Substitutions in a minibinder against a putative transmembrane protein

The target is a putative transmembrane protein from Pseudomonadota, possibly just one domain: MHTHTFTHPILPERKVRTGFHWSALVFGTLWAFSEGLIAQGGRLAGVDAIAALLVTLDRNATPEVTVAATGLFFVKNVYCGIRASDWLEDALRQAGYRRIP

The starting binder: SREELEEALEEVKVEMADRKATKPRAADVAKSLTSMVKSSSKLSEEGKAFALKIIGGLVTMAAANYNIFMPMFAKMKKELEALLAQ

Co-folded model of the target and the binder:
């Protein structure tokens, strides 16, 4: 198990697991907002809005559009899982946390 | 080896705990987003309907992913525990 520990002069100690975050894969945009990652959450919501728009405008439920929208959502969530540790660490650094060596 | 099995079991336990903790937070976020959309004076009724559809889709997809992966992790945990008990 690999984690990075972050400390703050005032705030409680935080730990960030390295590697892939399966919670980010499962919950995607909702996970990002639940972790306070507003910028990333907004970008992810934009991708979700594009997928929803494509499906909404497709009155014939075209299989190609449905597959594309589903694929876009899945790829976005995989990306969240891959990048989650970096985003969480960056957010902690921006909040004044420092990693313990 | 036994050490590798113990590390794998711990990782599975961490993943399951993280998902259990994230599920209620994600539900609270979805509820907050829904409330903000419904109370918005800046969105047209069409805009509100679209935003609610997006939020509903996010909840549906998250629930589907949770229902697939959580039983898989529970099964893996059980199998690892059985191997370590030998």
């Amino acid at each position: 198990m690999h984690t990075h520990t972050f400390t703050h002069p005032i705030l409680p100690e935080r730990k960030v697991r390295t590697g892939f975050h399966w919670s980010a894969l499962v919950f995607g945009t909702l996970w990002a907002f639940s972790e306070g990652l507003i910028a990333q959450g907004g970008r992810l919501a934009g991708v979700d809005a594009i997928a929803a728009l494509l499906v909404t405008l497709d009155r014939n439920a075209t299989p190609e559009v449905t597959v594309a929208a589903t694929g876009l959502f899945f790829v976005k969530n995989v990306y969240c899982g891959i990048r989650a540790s970096d985003w969480l660490e960056d957010a902690l650094r921006q909040a004044g946390y420092r990693r313990i060596p | 080896s036994r050490e590798e099995l113990e590390e794998a079991l711990e990782e599975v336990k961490v993943e399951m705990a993280d998902r259990k903790a994230t599920k209620p937070r994600a539900a609270d976020v979805a509820k907050s987003l829904t409330s903000m959309v419904k109370s918005s004076s800046k969105l047209s009724e069409e805009g509100k309907a679209f935003a609610l559809k997006i939020i509903g889709g996010l909840v549906t997809m998250a629930a589907a992913n949770y229902n697939i992966f959580m039983p898989m992790f529970a099964k893996m945990k059980k199998e690892l525990e059985a191997l370590l008990a030998q």

All structures and binding effects here are computed predictions, and none is an experimental measurement.

1. What does p.Ala26Phe do where the binder's first helix rests on target Phe27 and Leu30? Predicted affinity falls, and the starting design remains the current lead. The variant cannot be placed reliably on the target. A phenyl ring probably needs more room than this spot offers.

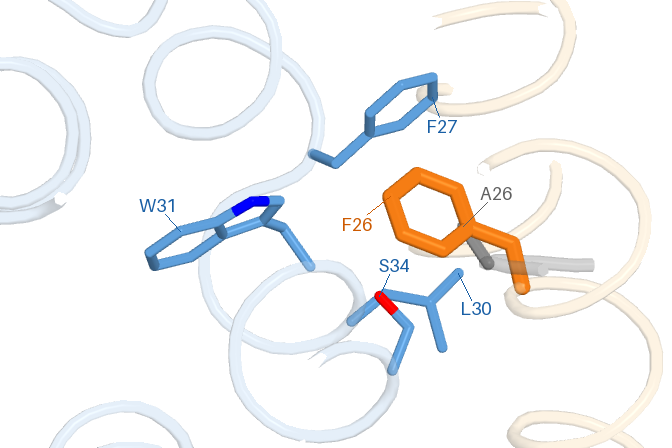
The p.Ala26Phe site, with the old side chain gray, the new one orange, and target Phe27, Leu30, Trp31 and Ser34 blue. Only one of the repeated predictions is pictured each time, with dashes for its possible hydrogen bonds; the discussion ignores those that don't recur across predictions.

2. How does p.Val59Thr fare in the second helix, where valine only grazes target Leu30? It is inferior by the score and is dropped. No dependable complex emerges. Threonine has much the same shape as valine, so the cost may come from putting a hydroxyl in nonpolar surroundings.

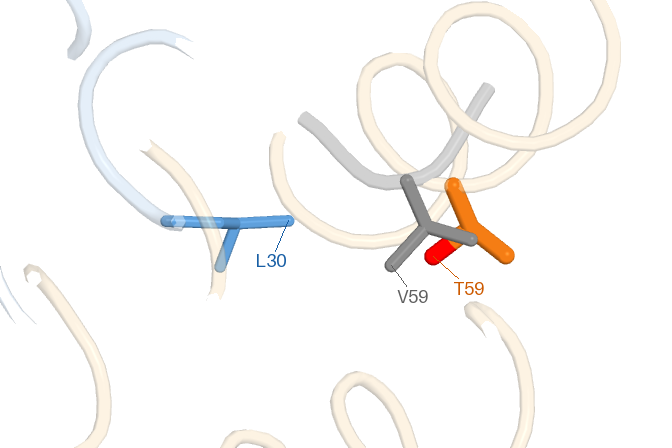
The p.Val59Thr variant overlaid on the earlier pose, beside target Leu30.

3. What follows from p.Met61Phe, at a second-helix methionine lying against target Phe73? Predicted affinity rises, and this becomes the current lead. The new ring meets the same target residue, and a rigid aromatic partner may suit it better than a flexible chain does.

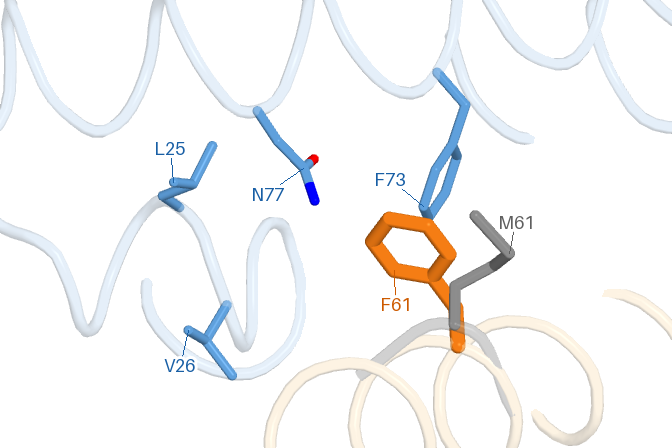
The p.Met61Phe site with target Leu25, Val26, Phe73 and Asn77.

4. What happens with p.Asp18Asn, where the first-helix aspartate hydrogen-bonds to target Ser23? Predicted affinity is far lower, so aspartate stays. The variant has no trustworthy placement. Asparagine keeps the size but loses the charge, suggesting that the carboxylate itself matters, perhaps as the stronger hydrogen-bond acceptor.

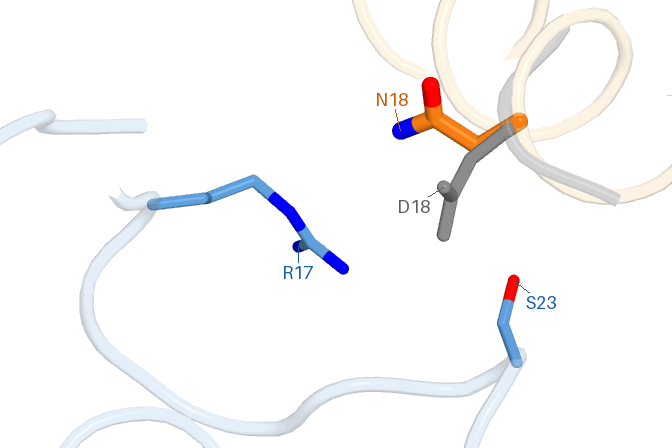
The p.Asp18Asn variant overlaid on the earlier pose, with target Arg17 and Ser23.

5. How does p.Asp18Gln affect that same partner of target Ser23? It is far inferior to the current lead by the score and is discarded. The bound arrangement is again uncertain. Neither neutral amide substitutes for aspartate, which is consistent with a need for negative charge, although glutamine's extra length could also contribute.

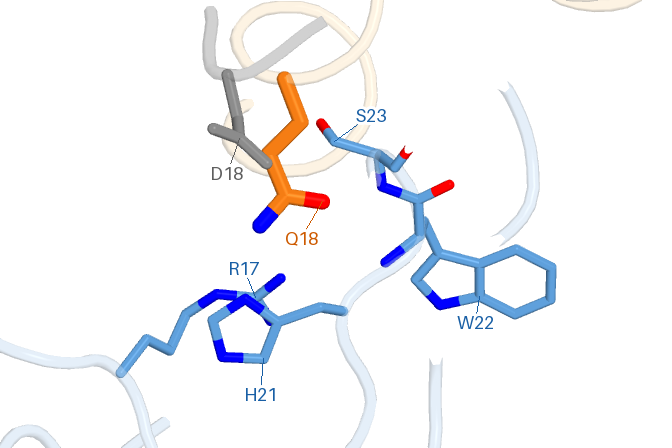
The p.Asp18Gln variant overlaid on the earlier pose, with target Arg17, His21, Trp22 and Ser23.

6. What comes of p.Glu15Tyr, at a first-helix glutamate that forms a salt bridge with target Arg17 and leans on target Trp22? Predicted affinity falls steeply, and the current lead stands. No reliable complex shows where the ring goes. In this sequence, tyrosine apparently cannot make up for the lost charge pair.

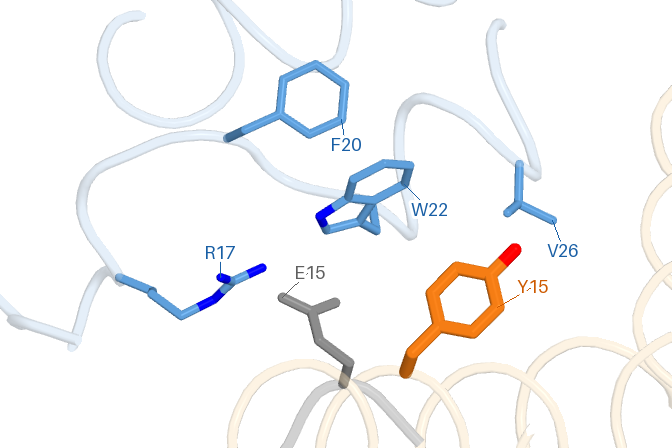
The p.Glu15Tyr variant overlaid on the earlier pose, with target Arg17, Phe20, Trp22 and Val26.

7. And p.Glu15Asp, which shortens the acid touching target Arg17 and Trp22? Predicted affinity is much lower, and glutamate is retained. The binder's position is unresolved. Charge alone seems insufficient, perhaps because aspartate lacks the reach to serve both target residues.

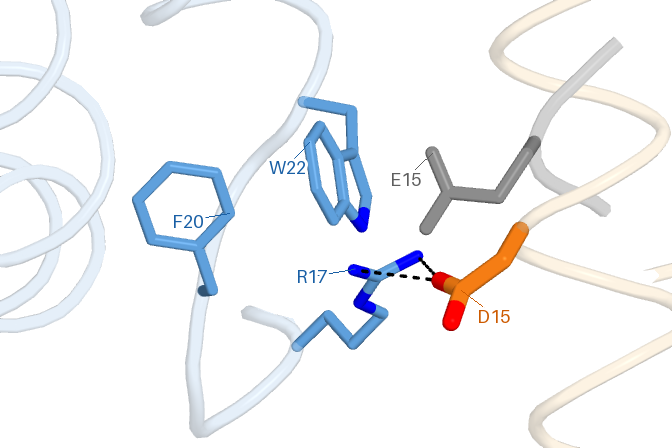
The p.Glu15Asp site with target Arg17, Phe20 and Trp22.

8. What is the effect of p.Lys23Gln, where the first-helix lysine lies along target Phe27? The variant is superior by the score and becomes the current lead. Glutamine keeps that contact, while binder Arg19 gains one with target Ser23. A neutral side chain may be easier to shelter beside the ring than a charged one.

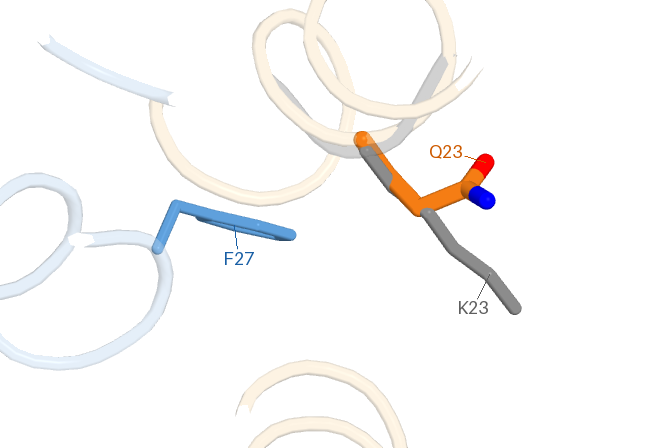
The p.Lys23Gln site with target Phe27.

9. How does p.Val14Glu/p.Ala26Val fare, changing first-helix residues that touch target Met1 and Phe27, respectively? Predicted affinity falls sharply, and neither substitution is kept. Binder Glu14 only brushes target Met1 and Arg17, while binder Val26 leaves target Phe27 and skims target Leu30. Crowding at position 26 would agree with round 1, but the two effects cannot be separated.

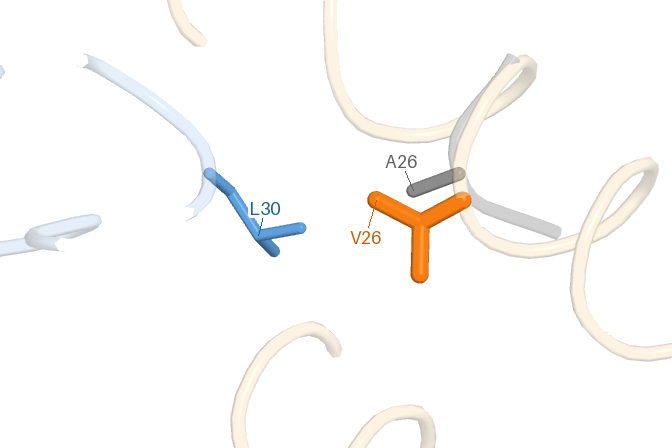
The p.Ala26Val site with target Leu30, the old binder overlaid on the new pose.

10. What does p.Leu58Met do at a second-helix leucine nestled among target Thr29, Leu30, Asp48 and Phe73? Predicted affinity is far higher, making this the current lead. Methionine keeps the first three partners and exchanges target Phe73 for Ala45. Elsewhere, binder Ile54 reaches target Asp48, binder Phe61 meets target Asn77, and binder Asn65 hydrogen-bonds to the backbone of target Leu25, though binder Arg19 no longer rests on target Trp22. The flexible, unbranched chain may let the whole helix settle more snugly.

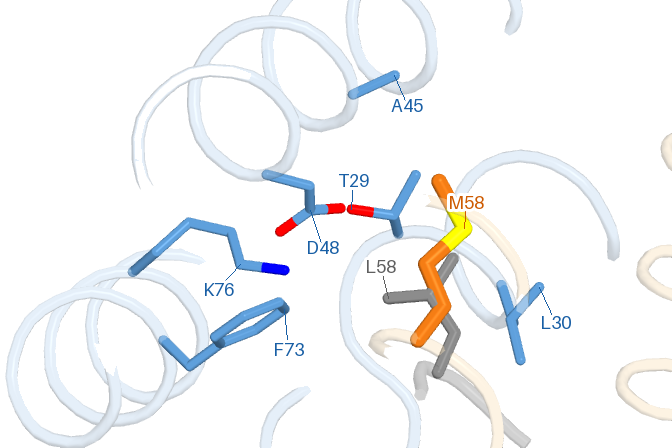
The p.Leu58Met site with target Thr29, Leu30, Ala45, Asp48, Phe73 and Lys76.

11. What follows from p.Ile54Arg, where the second-helix isoleucine sits against target Asp48 and Ala49? It is far inferior by the score and is set aside. The complex cannot be modelled with confidence. Although arginine could in principle pair with the aspartate, its long, charged side chain may not fit where the helices lie close together.

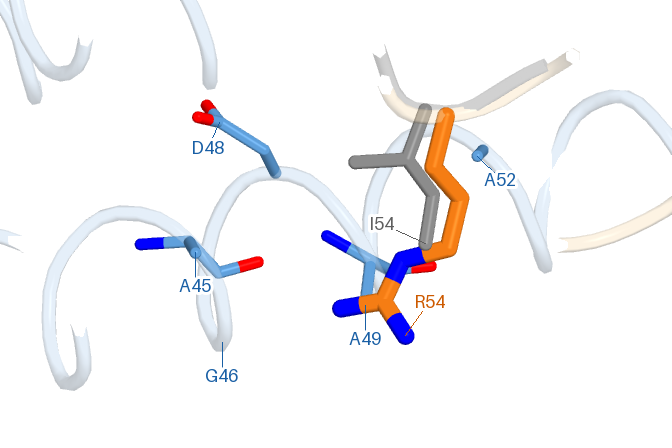
The p.Ile54Arg variant overlaid on the earlier pose, with target Ala45, Gly46, Asp48, Ala49 and Ala52.

12. What happens with p.Arg19Met/p.Gly57Asp, where the first-helix arginine touches target Ser23 and Val26 and the second-helix glycine grazes target Phe73? Predicted affinity rises, and both substitutions enter the current lead. Binder Met19 keeps the arginine's partners, and binder Asp57 lightly touches target Ala52 and Phe73. Binder Lys53 trades a hydrogen bond to target Thr56 for contact with target Ala52, while binder Phe61 gains target Thr70 and loses target Phe74 and Asn77. Methionine may suit the nonpolar valine, and replacing glycine may steady the helix, but neither change is tested alone.

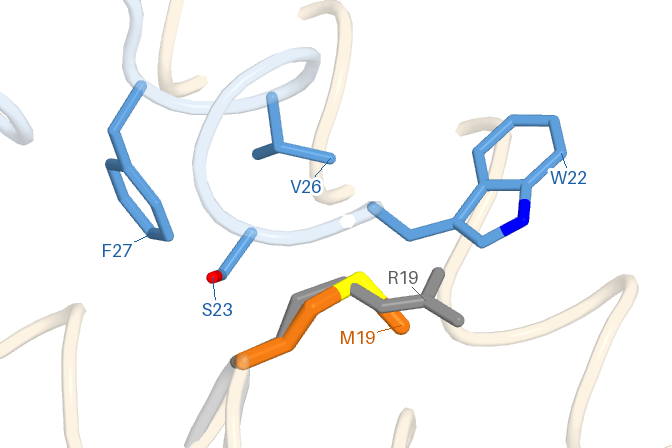
The p.Arg19Met site with target Trp22, Ser23, Val26 and Phe27.

13. How does p.Glu11Val fare at a first-helix glutamate resting on target Met1? Predicted affinity is about the same, and the current lead stays. Valine holds that contact, suggesting it needs no charge. Binder Phe50 and Asp57 settle against target Ala49 and Phe73, respectively, with no evident benefit.

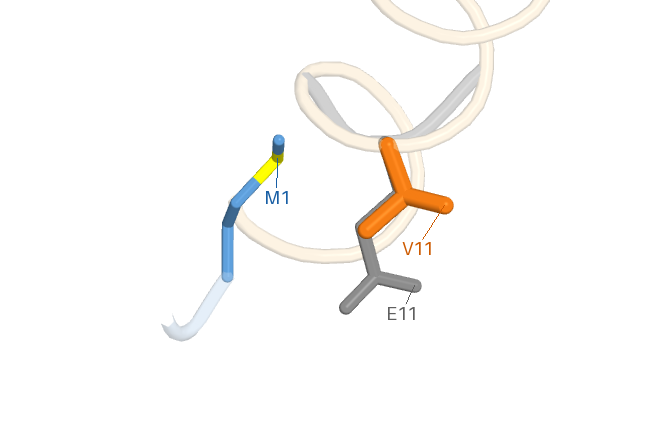
The p.Glu11Val site with target Met1.

14. What comes of p.Ile54Thr, at the isoleucine beside target Asp48 and Ala49? The variant is comparable by the score and is not adopted. Threonine keeps both partners, amid some reshuffling of nearby contacts. Like isoleucine, it is compact and branches near the backbone, so the contrast with arginine suggests that shape matters more here than being strictly nonpolar.

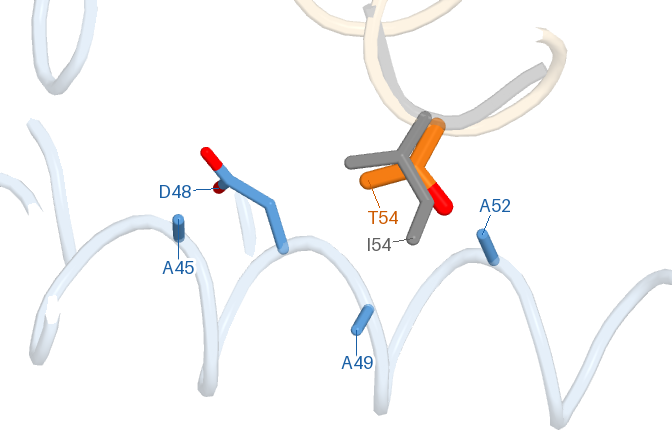
The p.Ile54Thr site with target Ala45, Asp48, Ala49 and Ala52.

15. What does p.Phe50Met do where the second-helix ring covers target Ala52 and Leu53? Predicted affinity hardly moves, so phenylalanine remains. Methionine covers the same pair, binder Asp57 draws against target Phe73, and binder Asn65 gains a hydrogen bond to the backbone of target Leu25. The patch seems content with either hydrophobic side chain.

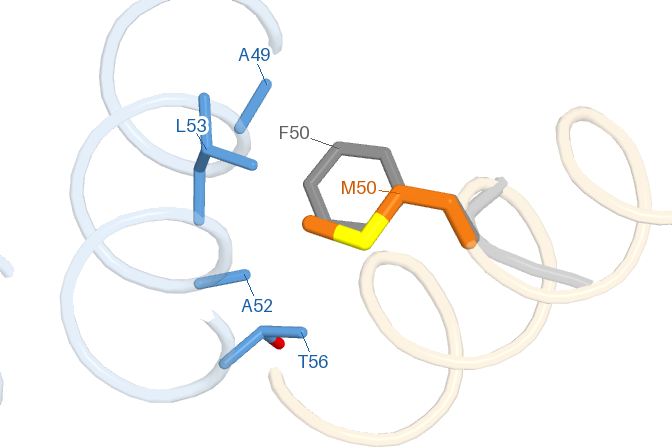
The p.Phe50Met site with target Ala49, Ala52, Leu53 and Thr56.

16. What is the effect of p.Glu15Tyr/p.Val29Met in the first helix? The glutamate pairs with target Arg17, touches target Trp22 and hydrogen-bonds to its backbone, while the valine meets target Leu30, Phe33 and Ser34. Predicted affinity is essentially unchanged, and neither substitution is carried forward. Tyrosine lies against target Arg17 and Trp22, and methionine keeps target Phe33 and Ser34. Among other shifts, binder Met19 gains target Trp22, and binder Ala30 replaces Ala26 against target Leu30. Unlike in round 6, packing may offset the missing salt bridge, but whether Met29 or the intervening substitutions allow this is unknown.

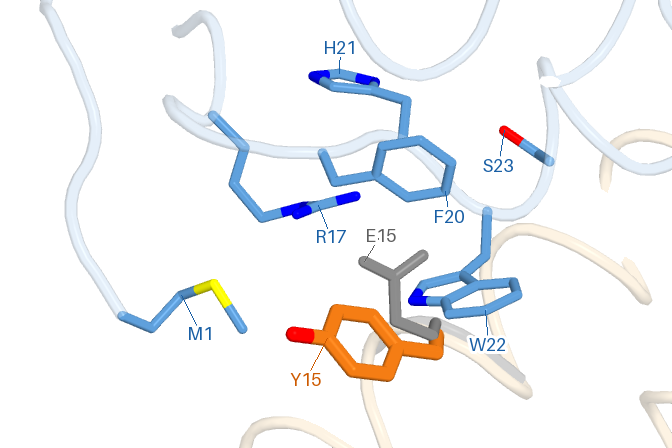
The p.Glu15Tyr site with target Met1, Arg17, Phe20, His21, Trp22 and Ser23.

17. How does p.Phe69Tyr fare at a second-helix ring set against target Trp22, Leu25 and Val26? It is about level by the score, leaving the current lead in place. Tyrosine retains all these partners, and a few contacts form elsewhere along the helix. The shared ring probably does the work, with the hydroxyl merely tolerated.

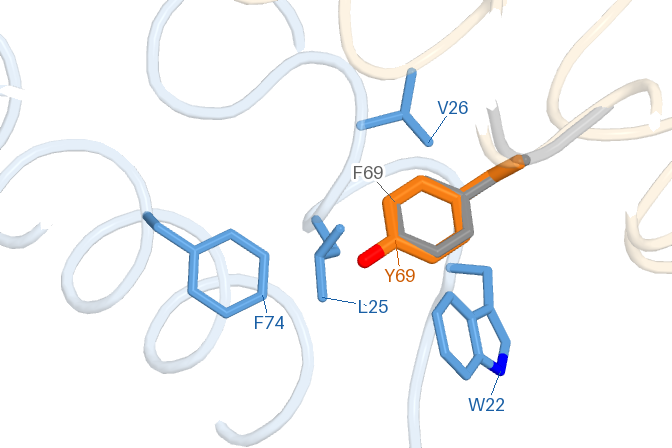
The p.Phe69Tyr site with target Trp22, Leu25, Val26 and Phe74.

18. What follows from p.Gln23Thr/p.Phe73Tyr, where binder Gln23 touches target Phe27 and the binder's second-helix Phe73 touches target Trp22? Predicted affinity holds roughly steady, and the pair is not kept. Threonine scarcely reaches its partner, while tyrosine keeps its contact with the tryptophan and adds a hydrogen bond. A loss and a gain may cancel, or both may be negligible.

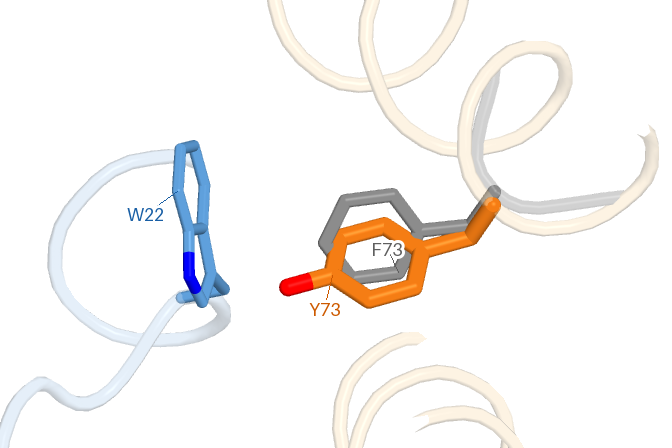
The p.Phe73Tyr site with target Trp22.

19. What happens with p.Glu11Met, at the glutamate against target Met1? Predicted affinity is similar, and glutamate stays. The new side chain makes only glancing contact with that residue. Together with round 13, this suggests that side-chain identity matters little here.

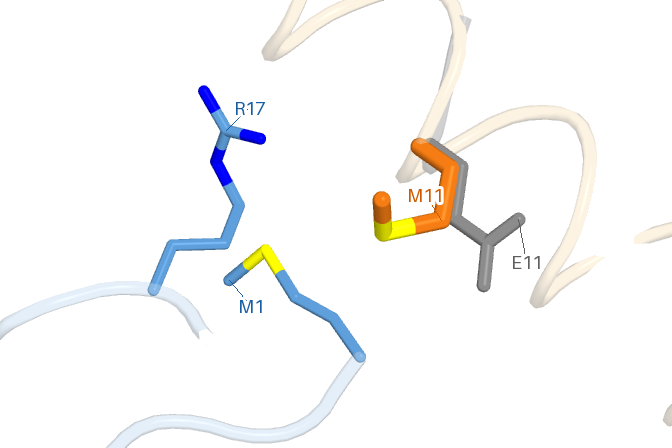
The p.Glu11Met site with target Met1 and Arg17.

The best design overall comes from round 12, carries p.Arg19Met/p.Lys23Gln/p.Gly57Asp/p.Leu58Met/p.Met61Phe, and has a confidently modelled interface and far higher predicted affinity than the start: SREELEEALEEVKVEMADMKATQPRAADVAKSLTSMVKSSSKLSEEGKAFALKIIGDMVTFAAANYNIFMPMFAKMKKELEALLAQ

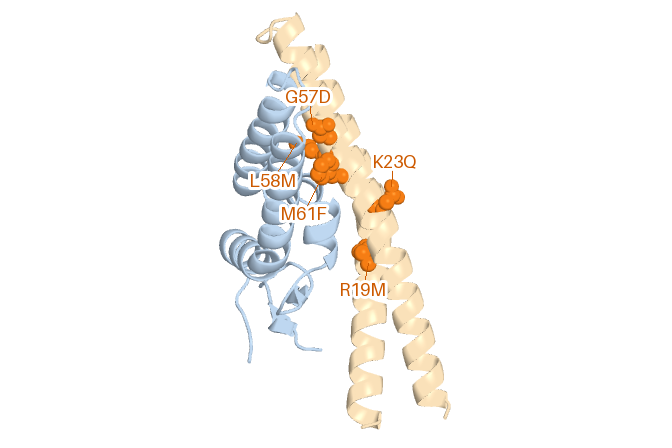
The final complex, with the target pale blue, the binder pale orange and side chains that differ from the start as orange spheres.

The predictions favor two helices covering the target's nonpolar surface around Trp22, Val26, Phe27 and Leu30. On the binder's second helix, they prefer flexible methionine at 58, the largest single gain, and phenylalanine at 61 against target Phe73. A compact, branched residue suits binder position 54, phenylalanine or methionine serves at 50, and aromatic rings at 69 and 73 meet target Trp22.

On the first helix, they favor Asp18, which in the final model pairs with target Arg17 and hydrogen-bonds to target Ser23. Binder Glu15 reaches the same arginine, with tyrosine tolerated there only alongside other changes. They also favor small Ala26, neutral Gln23, and Met19 together with second-helix Asp57. Binder Arg25 forms a salt bridge with target Glu35, though its contribution is untested.

The predictions argue against neutral amides at binder position 18, a shorter acid at 15, bulk at 26, arginine at 54 and threonine at 59. Extra contacts alone often leave predicted affinity unchanged.